# Reading a nanobody interface, edit by edit

The target is a proteasome assembly chaperone family protein from a Candidatus Bathyarchaeota archaeon: MSVKEVFIKKFDKTIYLTLFEIENAVFAFFHEGKVKLGTLALSIPKTIEPNISSVLIGDKFIVTARILAEKLALKFNKIAFASIALDDDEATLLKVSIELLNKI

The starting binder is a nanobody: QVQLVESGGGLVQAGGSLRLSCAASGFTDTILMMAWYRQAPGKEREWVAAIFISGGITKYADSVKGRFTISRDNAKNTVYLQMNSLKPEDTAVYYCYVLTDNDYWGQGTQVTVSA

Predicted complex (target, then binder):
Amino acid sequence: MSVKEVFIKKFDKTIYLTLFEIENAVFAFFHEGKVKLGTLALSIPKTIEPNISSVLIGDKFIVTARILAEKLALKFNKIAFASIALDDDEATLLKVSIELLNKI
Amino acid sequence: QVQLVESGGGLVQAGGSLRLSCAASGFTDTILMMAWYRQAPGKEREWVAAIFISGGITKYADSVKGRFTISRDNAKNTVYLQMNSLKPEDTAVYYCYVLTDNDYWGQGTQVTVSA
């Protein structure tokens, strides 16, 4: 098991990505402050669209959560979970989340 | 090479309309989102509207909902911002934004709304 944490400072707050990687899965938590669970999406590492991802918990930031889970699954070639516990407009959320992914 | 070419800015009276265009070319990675941001003098750049390419979902800042419409020409990778019922507080430089694994910004186009 490995744990990585990266962050970006955005004006008046710090946005984190905390990533846990196990043998056959990755778990990515996007958060401010302490690690917490938000909208949760799951993806498998396949090239065939559609139905490669699903939202398991939450109803906010669904598009972002699915995109991030899908990118993580392909990046690590593993089942991936993405948890979005951020509060901003969804476009800015996705932008910042991609920046965080590029740091790992 | 990646290029973002913005057009359609200008001077307009309050209550008027403008349509901004951003032609995107040269992308080799998958485009995730196309968006418009704006920056008024002395203020931080702020998000205005976005279209998420997967599913064609559109989102708007509260300050522009019902007045602005973002749309995309799928064949040309061109994004538009139709701005109706313009107010002086909409005066800003409007930037086209494209997100892949990287982010890309246009040069900006000035929109000035006079009282």

The site is mostly helical. The target's Val63, Ile67, Ala91, Leu94 and Ile98 offer nonpolar surface, alongside charged Lys71, Glu90, Lys95 and Glu99, polar Asn102, and the loop residues Phe11 and Asp89. Numbering is sequential along each chain, without an antibody scheme.

Every structure and effect here comes from computational prediction, with nothing measured. Each mutant is built on and compared with the template, the best design so far.

## 1. Position 53

The binder's Ile53, in CDR2, makes no steady target contact. Does a mutant with glycine in its place outperform the template?

Yes, it is predicted to, and it becomes the template. Glycine makes no steady contact either, so contacts do not explain the gain; perhaps the loop settles more easily.

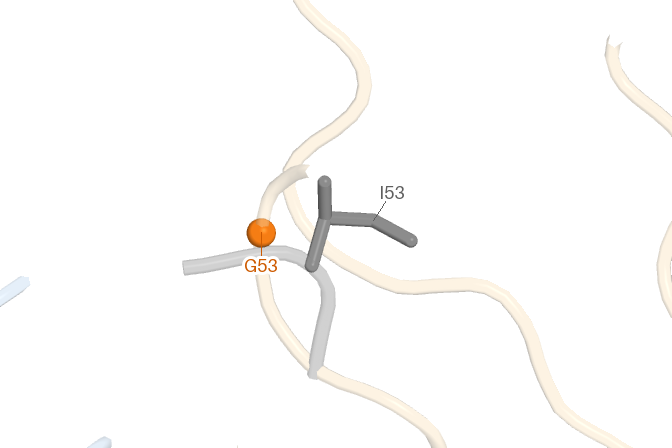
Glycine in place of Ile53, with the old side chain gray, the new residue orange and no target residue (blue in close-ups) near enough to draw. The close-ups each come from a single predicted structure, whose polar contacts are dashed; some don't hold up in repeat predictions, and the text doesn't count them.

## 2. Position 103

In CDR3, Asp103 forms a salt bridge with the target's Lys95. Is binding lost with glutamate in its place?

No, predicted binding is preserved, and the template stays. Glutamate makes the same bridge, suggesting room for an acid one carbon longer.

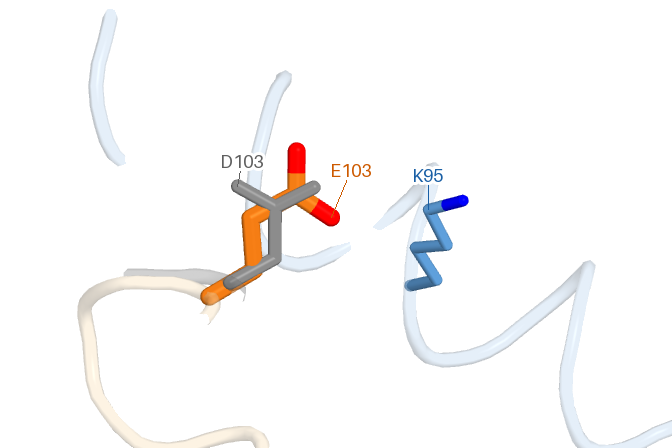
Glutamate in place of Asp103, with target Lys95.

## 3. Positions 33, 52 and 99

Met33 in CDR1 rests on the target's Ala91 and Leu94, Phe52 in CDR2 covers those plus Val63, Ile67 and Glu90, and Leu99 in CDR3 meets Leu94 and Ile98. What happens with tyrosine in place of Met33, asparagine in place of Phe52 and phenylalanine in place of Leu99?

Predicted binding falls sharply, leaving no reliable pose. Three residues around Leu94 change together, so none can be blamed alone.

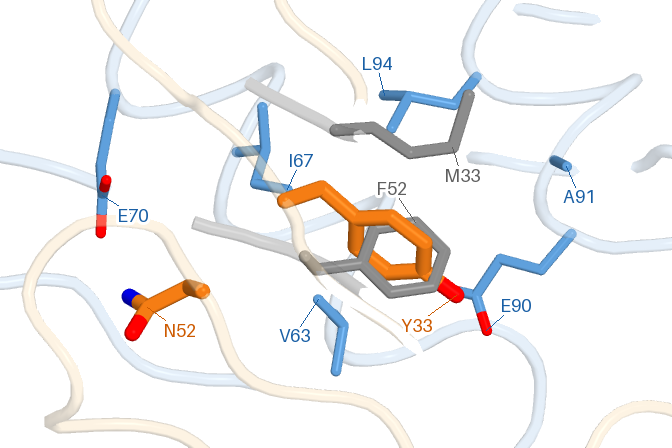
Tyrosine at 33 and asparagine at 52, with target residues including Val63, Ala91 and Leu94.

## 4. Positions 32, 50 and 101

Leu32 in CDR1 lies against the target's Lys71 and Ile98, and Ala50 in CDR2 grazes Ala91. Asp101 in CDR3 pairs with Lys71 and has a backbone hydrogen bond to Asn102. Would methionine in place of both Leu32 and Ala50, with asparagine in place of Asp101, help or hurt?

It hurts badly in the prediction, and the docking becomes uncertain. Lost charge or added bulk could be responsible.

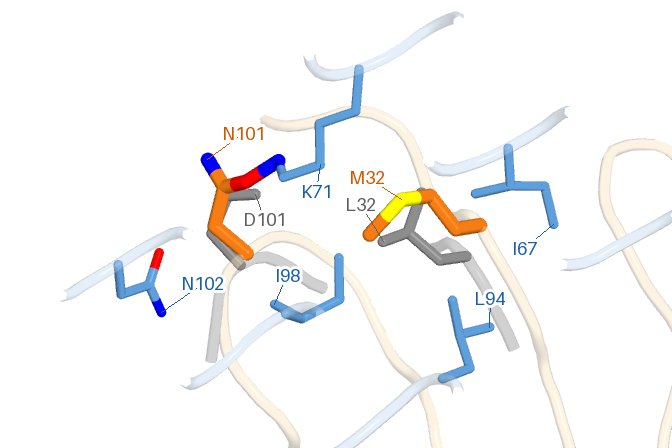
Methionine at 32 and asparagine at 101, with target residues including Lys71, Ile98 and Asn102.

## 5. Position 103

Does histidine in place of Asp103, the partner of the target's Lys95, outperform the template?

No, it is predicted to do far worse, with no dependable placement. Histidine is mostly neutral and presumably cannot replace the acid's attraction to lysine.

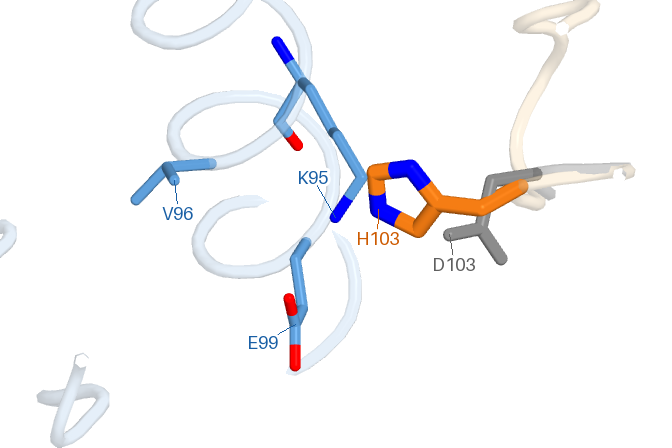
Histidine in place of Asp103, laid onto the template's pose, with target Lys95, Val96 and Glu99.

## 6. Position 52

Phe52 spans the target's Val63, Ile67, Glu90, Ala91 and Leu94. Is binding lost with glutamine in its place?

Yes, predicted binding declines steeply, and no convincing complex emerges. A polar amide probably suits this largely nonpolar patch poorly.

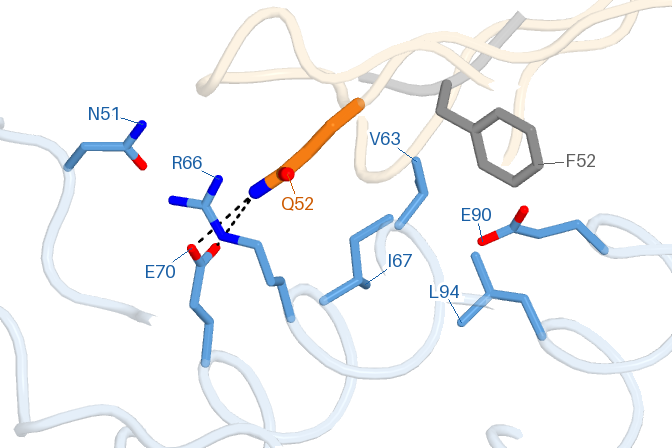
Glutamine in place of Phe52, with target residues including Val63, Ile67, Glu90 and Leu94.

## 7. Position 52

Suppose we put serine in place of Phe52, over the same patch. What happens to binding?

It is expected to decrease greatly, and the pose is unresolved. Small and polar, serine likely supplies too little hydrophobic surface.

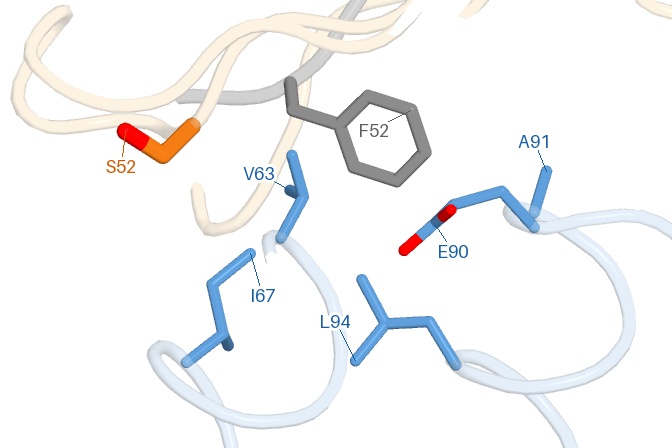
Serine in place of Phe52, with target Val63, Ile67, Glu90, Ala91 and Leu94.

## 8. Positions 52, 100 and 101

Phe52 covers that patch, Thr100 in CDR3 brushes the target's Ile98, and Asp101 holds Lys71 and Asn102. Would lysine in place of Phe52, proline in place of Thr100 and asparagine in place of Asp101 help or hurt?

They hurt modelled binding severely, leaving no trustworthy pose. A charge on nonpolar surface, a constrained backbone and a lost salt bridge are all plausible causes.

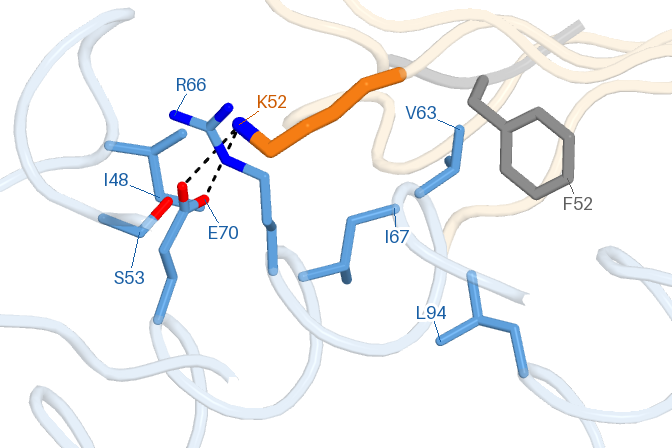
Lysine in place of Phe52, with target residues including Val63, Arg66, Ile67 and Leu94.

## 9. Position 32

Leu32 touches the target's Lys71 and Ile98. Does glycine in its place outperform the template?

No, it falls far short in the prediction and finds no assured position. Removing the side chain probably sacrifices packing and may loosen CDR1.

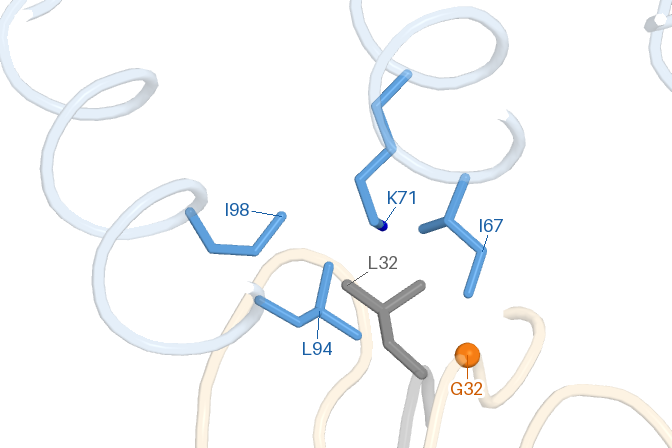
Glycine in place of Leu32, with target Ile67, Lys71, Leu94 and Ile98.

## 10. Positions 33, 59 and 99

Met33 and Leu99 share the target's Leu94, while Lys59 in CDR2 bridges to Glu90. Is binding lost with isoleucine in place of Met33, arginine in place of Lys59 and glutamine in place of Leu99?

Yes, computed binding drops heavily, without a credible pose. Polar glutamine facing Leu94 and Ile98 is a suspect, but its effect is not isolated.

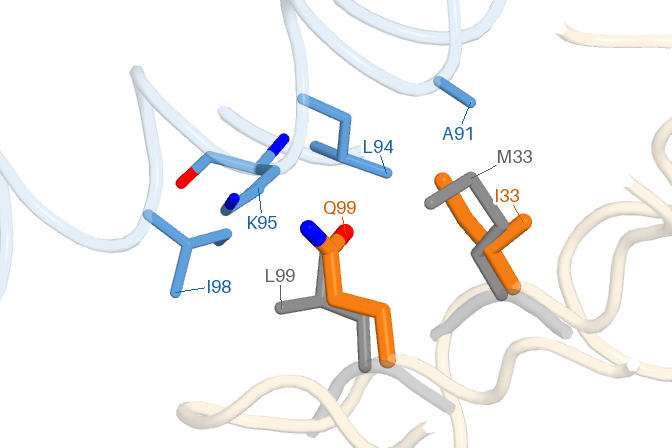
Glutamine at 99 and isoleucine at 33, with target Ala91, Leu94, Lys95 and Ile98.

## 11. Positions 32, 59 and 101

Leu32 and Asp101 both contact the target's Lys71, and Lys59 pairs with Glu90. What happens with isoleucine in place of both Leu32 and Lys59, plus glutamate in place of Asp101?

Predicted binding decreases drastically, and the arrangement is uncertain. Isoleucine cannot bridge to Glu90, though the two conservative edits may also matter.

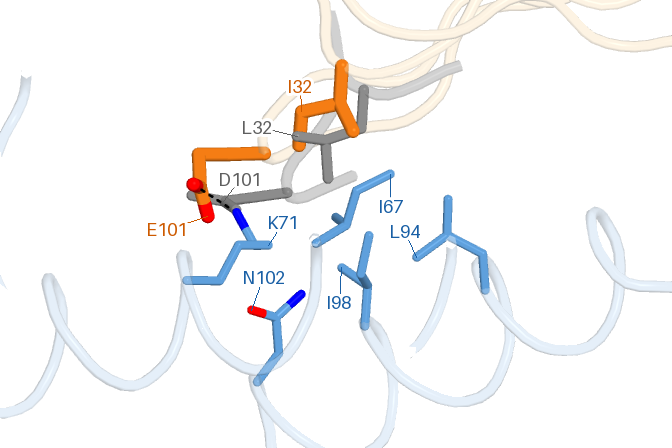
Isoleucine at 32 and glutamate at 101, with target residues including Lys71, Ile98 and Asn102.

## 12. Position 52

Would isoleucine in place of Phe52, whose ring touches the target's Val63, Ile67, Glu90, Ala91 and Leu94, help or hurt?

It helps predicted binding, and this mutant becomes the template. Isoleucine touches only Glu90 and Ala91, while the binder's Lys59 gains packing against Glu90. Set beside glutamine and serine, this suggests that nonpolar character matters here and a ring is dispensable.

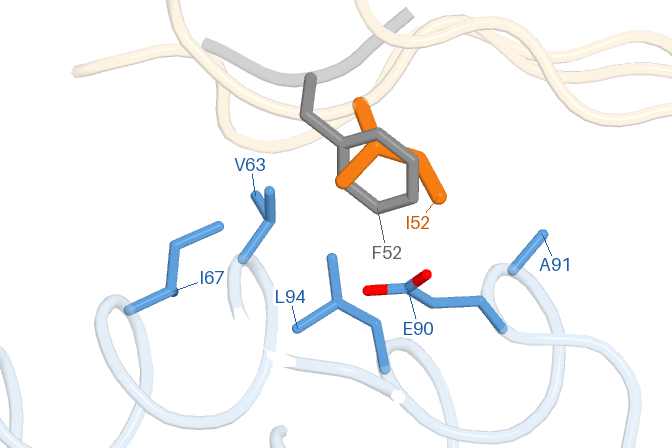
Isoleucine in place of Phe52, with target Val63, Ile67, Glu90, Ala91 and Leu94.

## 13. Positions 31, 97 and 103

Ile31 in CDR1 has no steady contact, and Tyr97 in CDR3 leans on the target's Lys95. In this template, Asp103 sits near like-charged Glu99 without its earlier bridge. Does a mutant with proline in place of Ile31, phenylalanine in place of Tyr97 and glutamate in place of Asp103 outperform it?

Yes, by prediction, and all three edits carry forward. Proline makes no steady contact, and phenylalanine keeps Lys95. Glutamate bridges to Lys95 and nestles against it and Glu99, despite the latter's charge. The binder's framework Glu44 loses its contact with target Phe11.

The longer acid may help, but alone it made no clear difference earlier, so no single edit earns the credit.

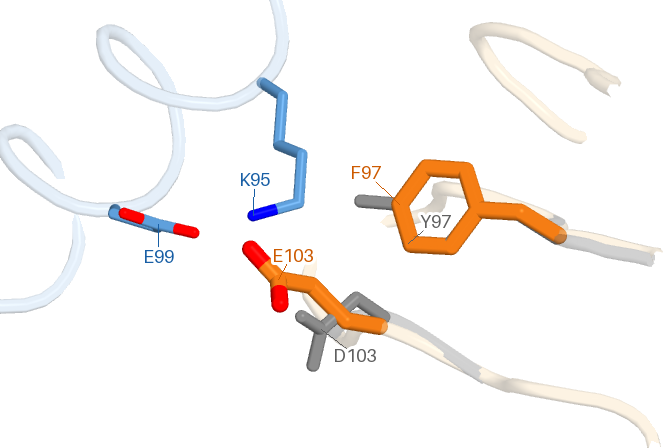
Glutamate at 103 and phenylalanine at 97, with target Lys95 and Glu99.

## 14. Position 103

Glu103 now touches the target's Glu99 and pairs with Lys95. Is binding lost with asparagine in its place?

Yes, modelled binding declines sharply, with no firm pose. The shorter, neutral amide cannot form a salt bridge, which likely explains the loss.

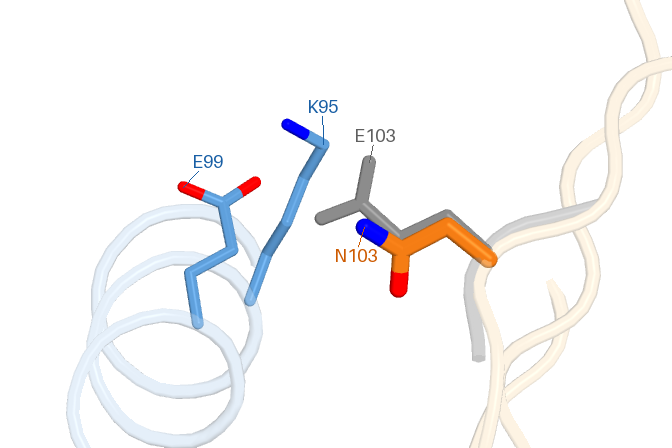
Asparagine in place of Glu103, laid onto the template's pose, with target Lys95 and Glu99.

## 15. Position 103

Suppose we introduce tyrosine in place of Glu103, beside the target's Lys95 and Glu99. What happens to binding?

It is predicted to fall greatly. Tyrosine only skims Glu99, the bridge disappears, and the binder's Met33 loses touch with target Leu94. With histidine and asparagine, this points to a need for negative charge.

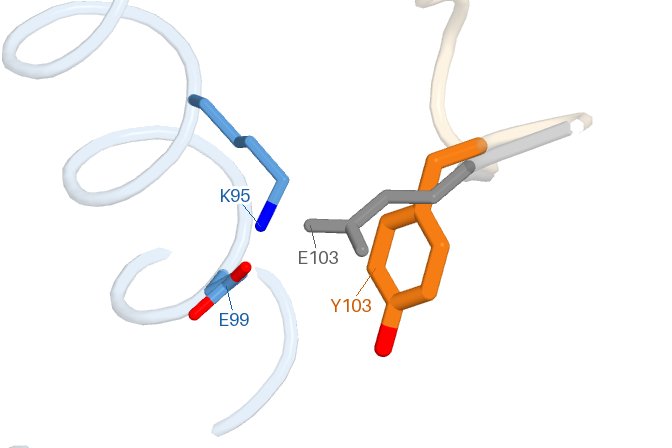
Tyrosine in place of Glu103, with target Lys95 and Glu99.

## 16. Positions 32, 33 and 52

Here Leu32 contacts the target's Ile67, Lys71 and Ile98, Met33 meets Ala91 and Leu94, and Ile52 touches Glu90. Would glutamate in place of Leu32, alanine in place of Met33 and asparagine in place of Ile52 help or hurt?

They hurt considerably in the prediction, and no reliable complex forms. Shrinking one nonpolar side chain and making two others polar probably strips away too much hydrophobic contact.

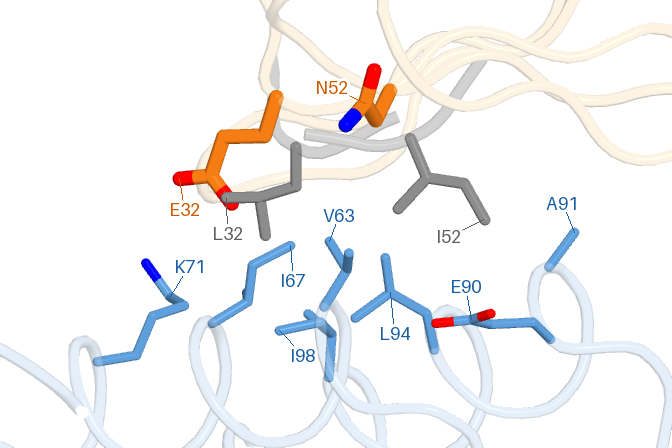
Glutamate at 32 and asparagine at 52, laid onto the template's pose, with target residues including Ile67, Lys71 and Glu90.

## The resulting design

The best design is mutant 13, carrying Pro31, Ile52, Gly53, Phe97 and Glu103. Its modelled interface is confident, and it is predicted to bind far better than the start: QVQLVESGGGLVQAGGSLRLSCAASGFTDTPLMMAWYRQAPGKEREWVAAIIGSGGITKYADSVKGRFTISRDNAKNTVYLQMNSLKPEDTAVYYCFVLTDNEYWGQGTQVTVSA

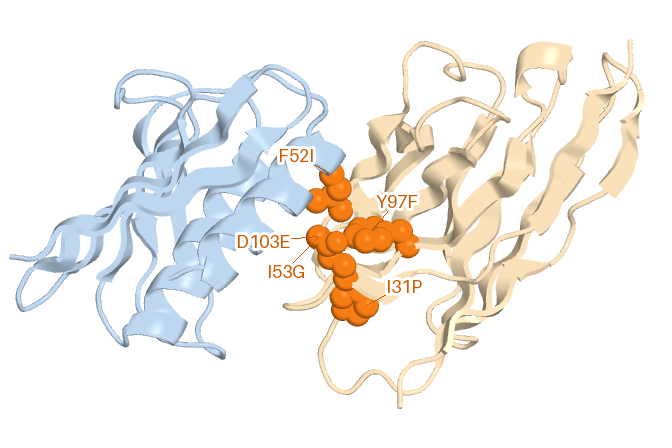
The final complex, with the target pale blue, the binder pale orange and side chains that differ from the start as orange spheres.

So what does this target want? The predictions favor a nonpolar center: the binder's Leu32, Met33 and Leu99 against the target's Ile67, Ala91, Leu94 and Ile98, with a hydrophobic residue at 52, where isoleucine beats phenylalanine. The binder's Trp47, Ile57 and Phe97 add packing on target Asp89 and Ala91, Val63, and Lys95, respectively.

Around that center, they favor complementary charges: binder Lys59 for target Glu90, Asp101 for Lys71, and an acid at 103 for Lys95. The evidence is firmest at 32, 52 and 103, since 33, 59, 99 and 101 change only in combinations. The edits to avoid, on these predictions, are glycine at 32, polar residues at 52 and anything that removes the negative charge at 103.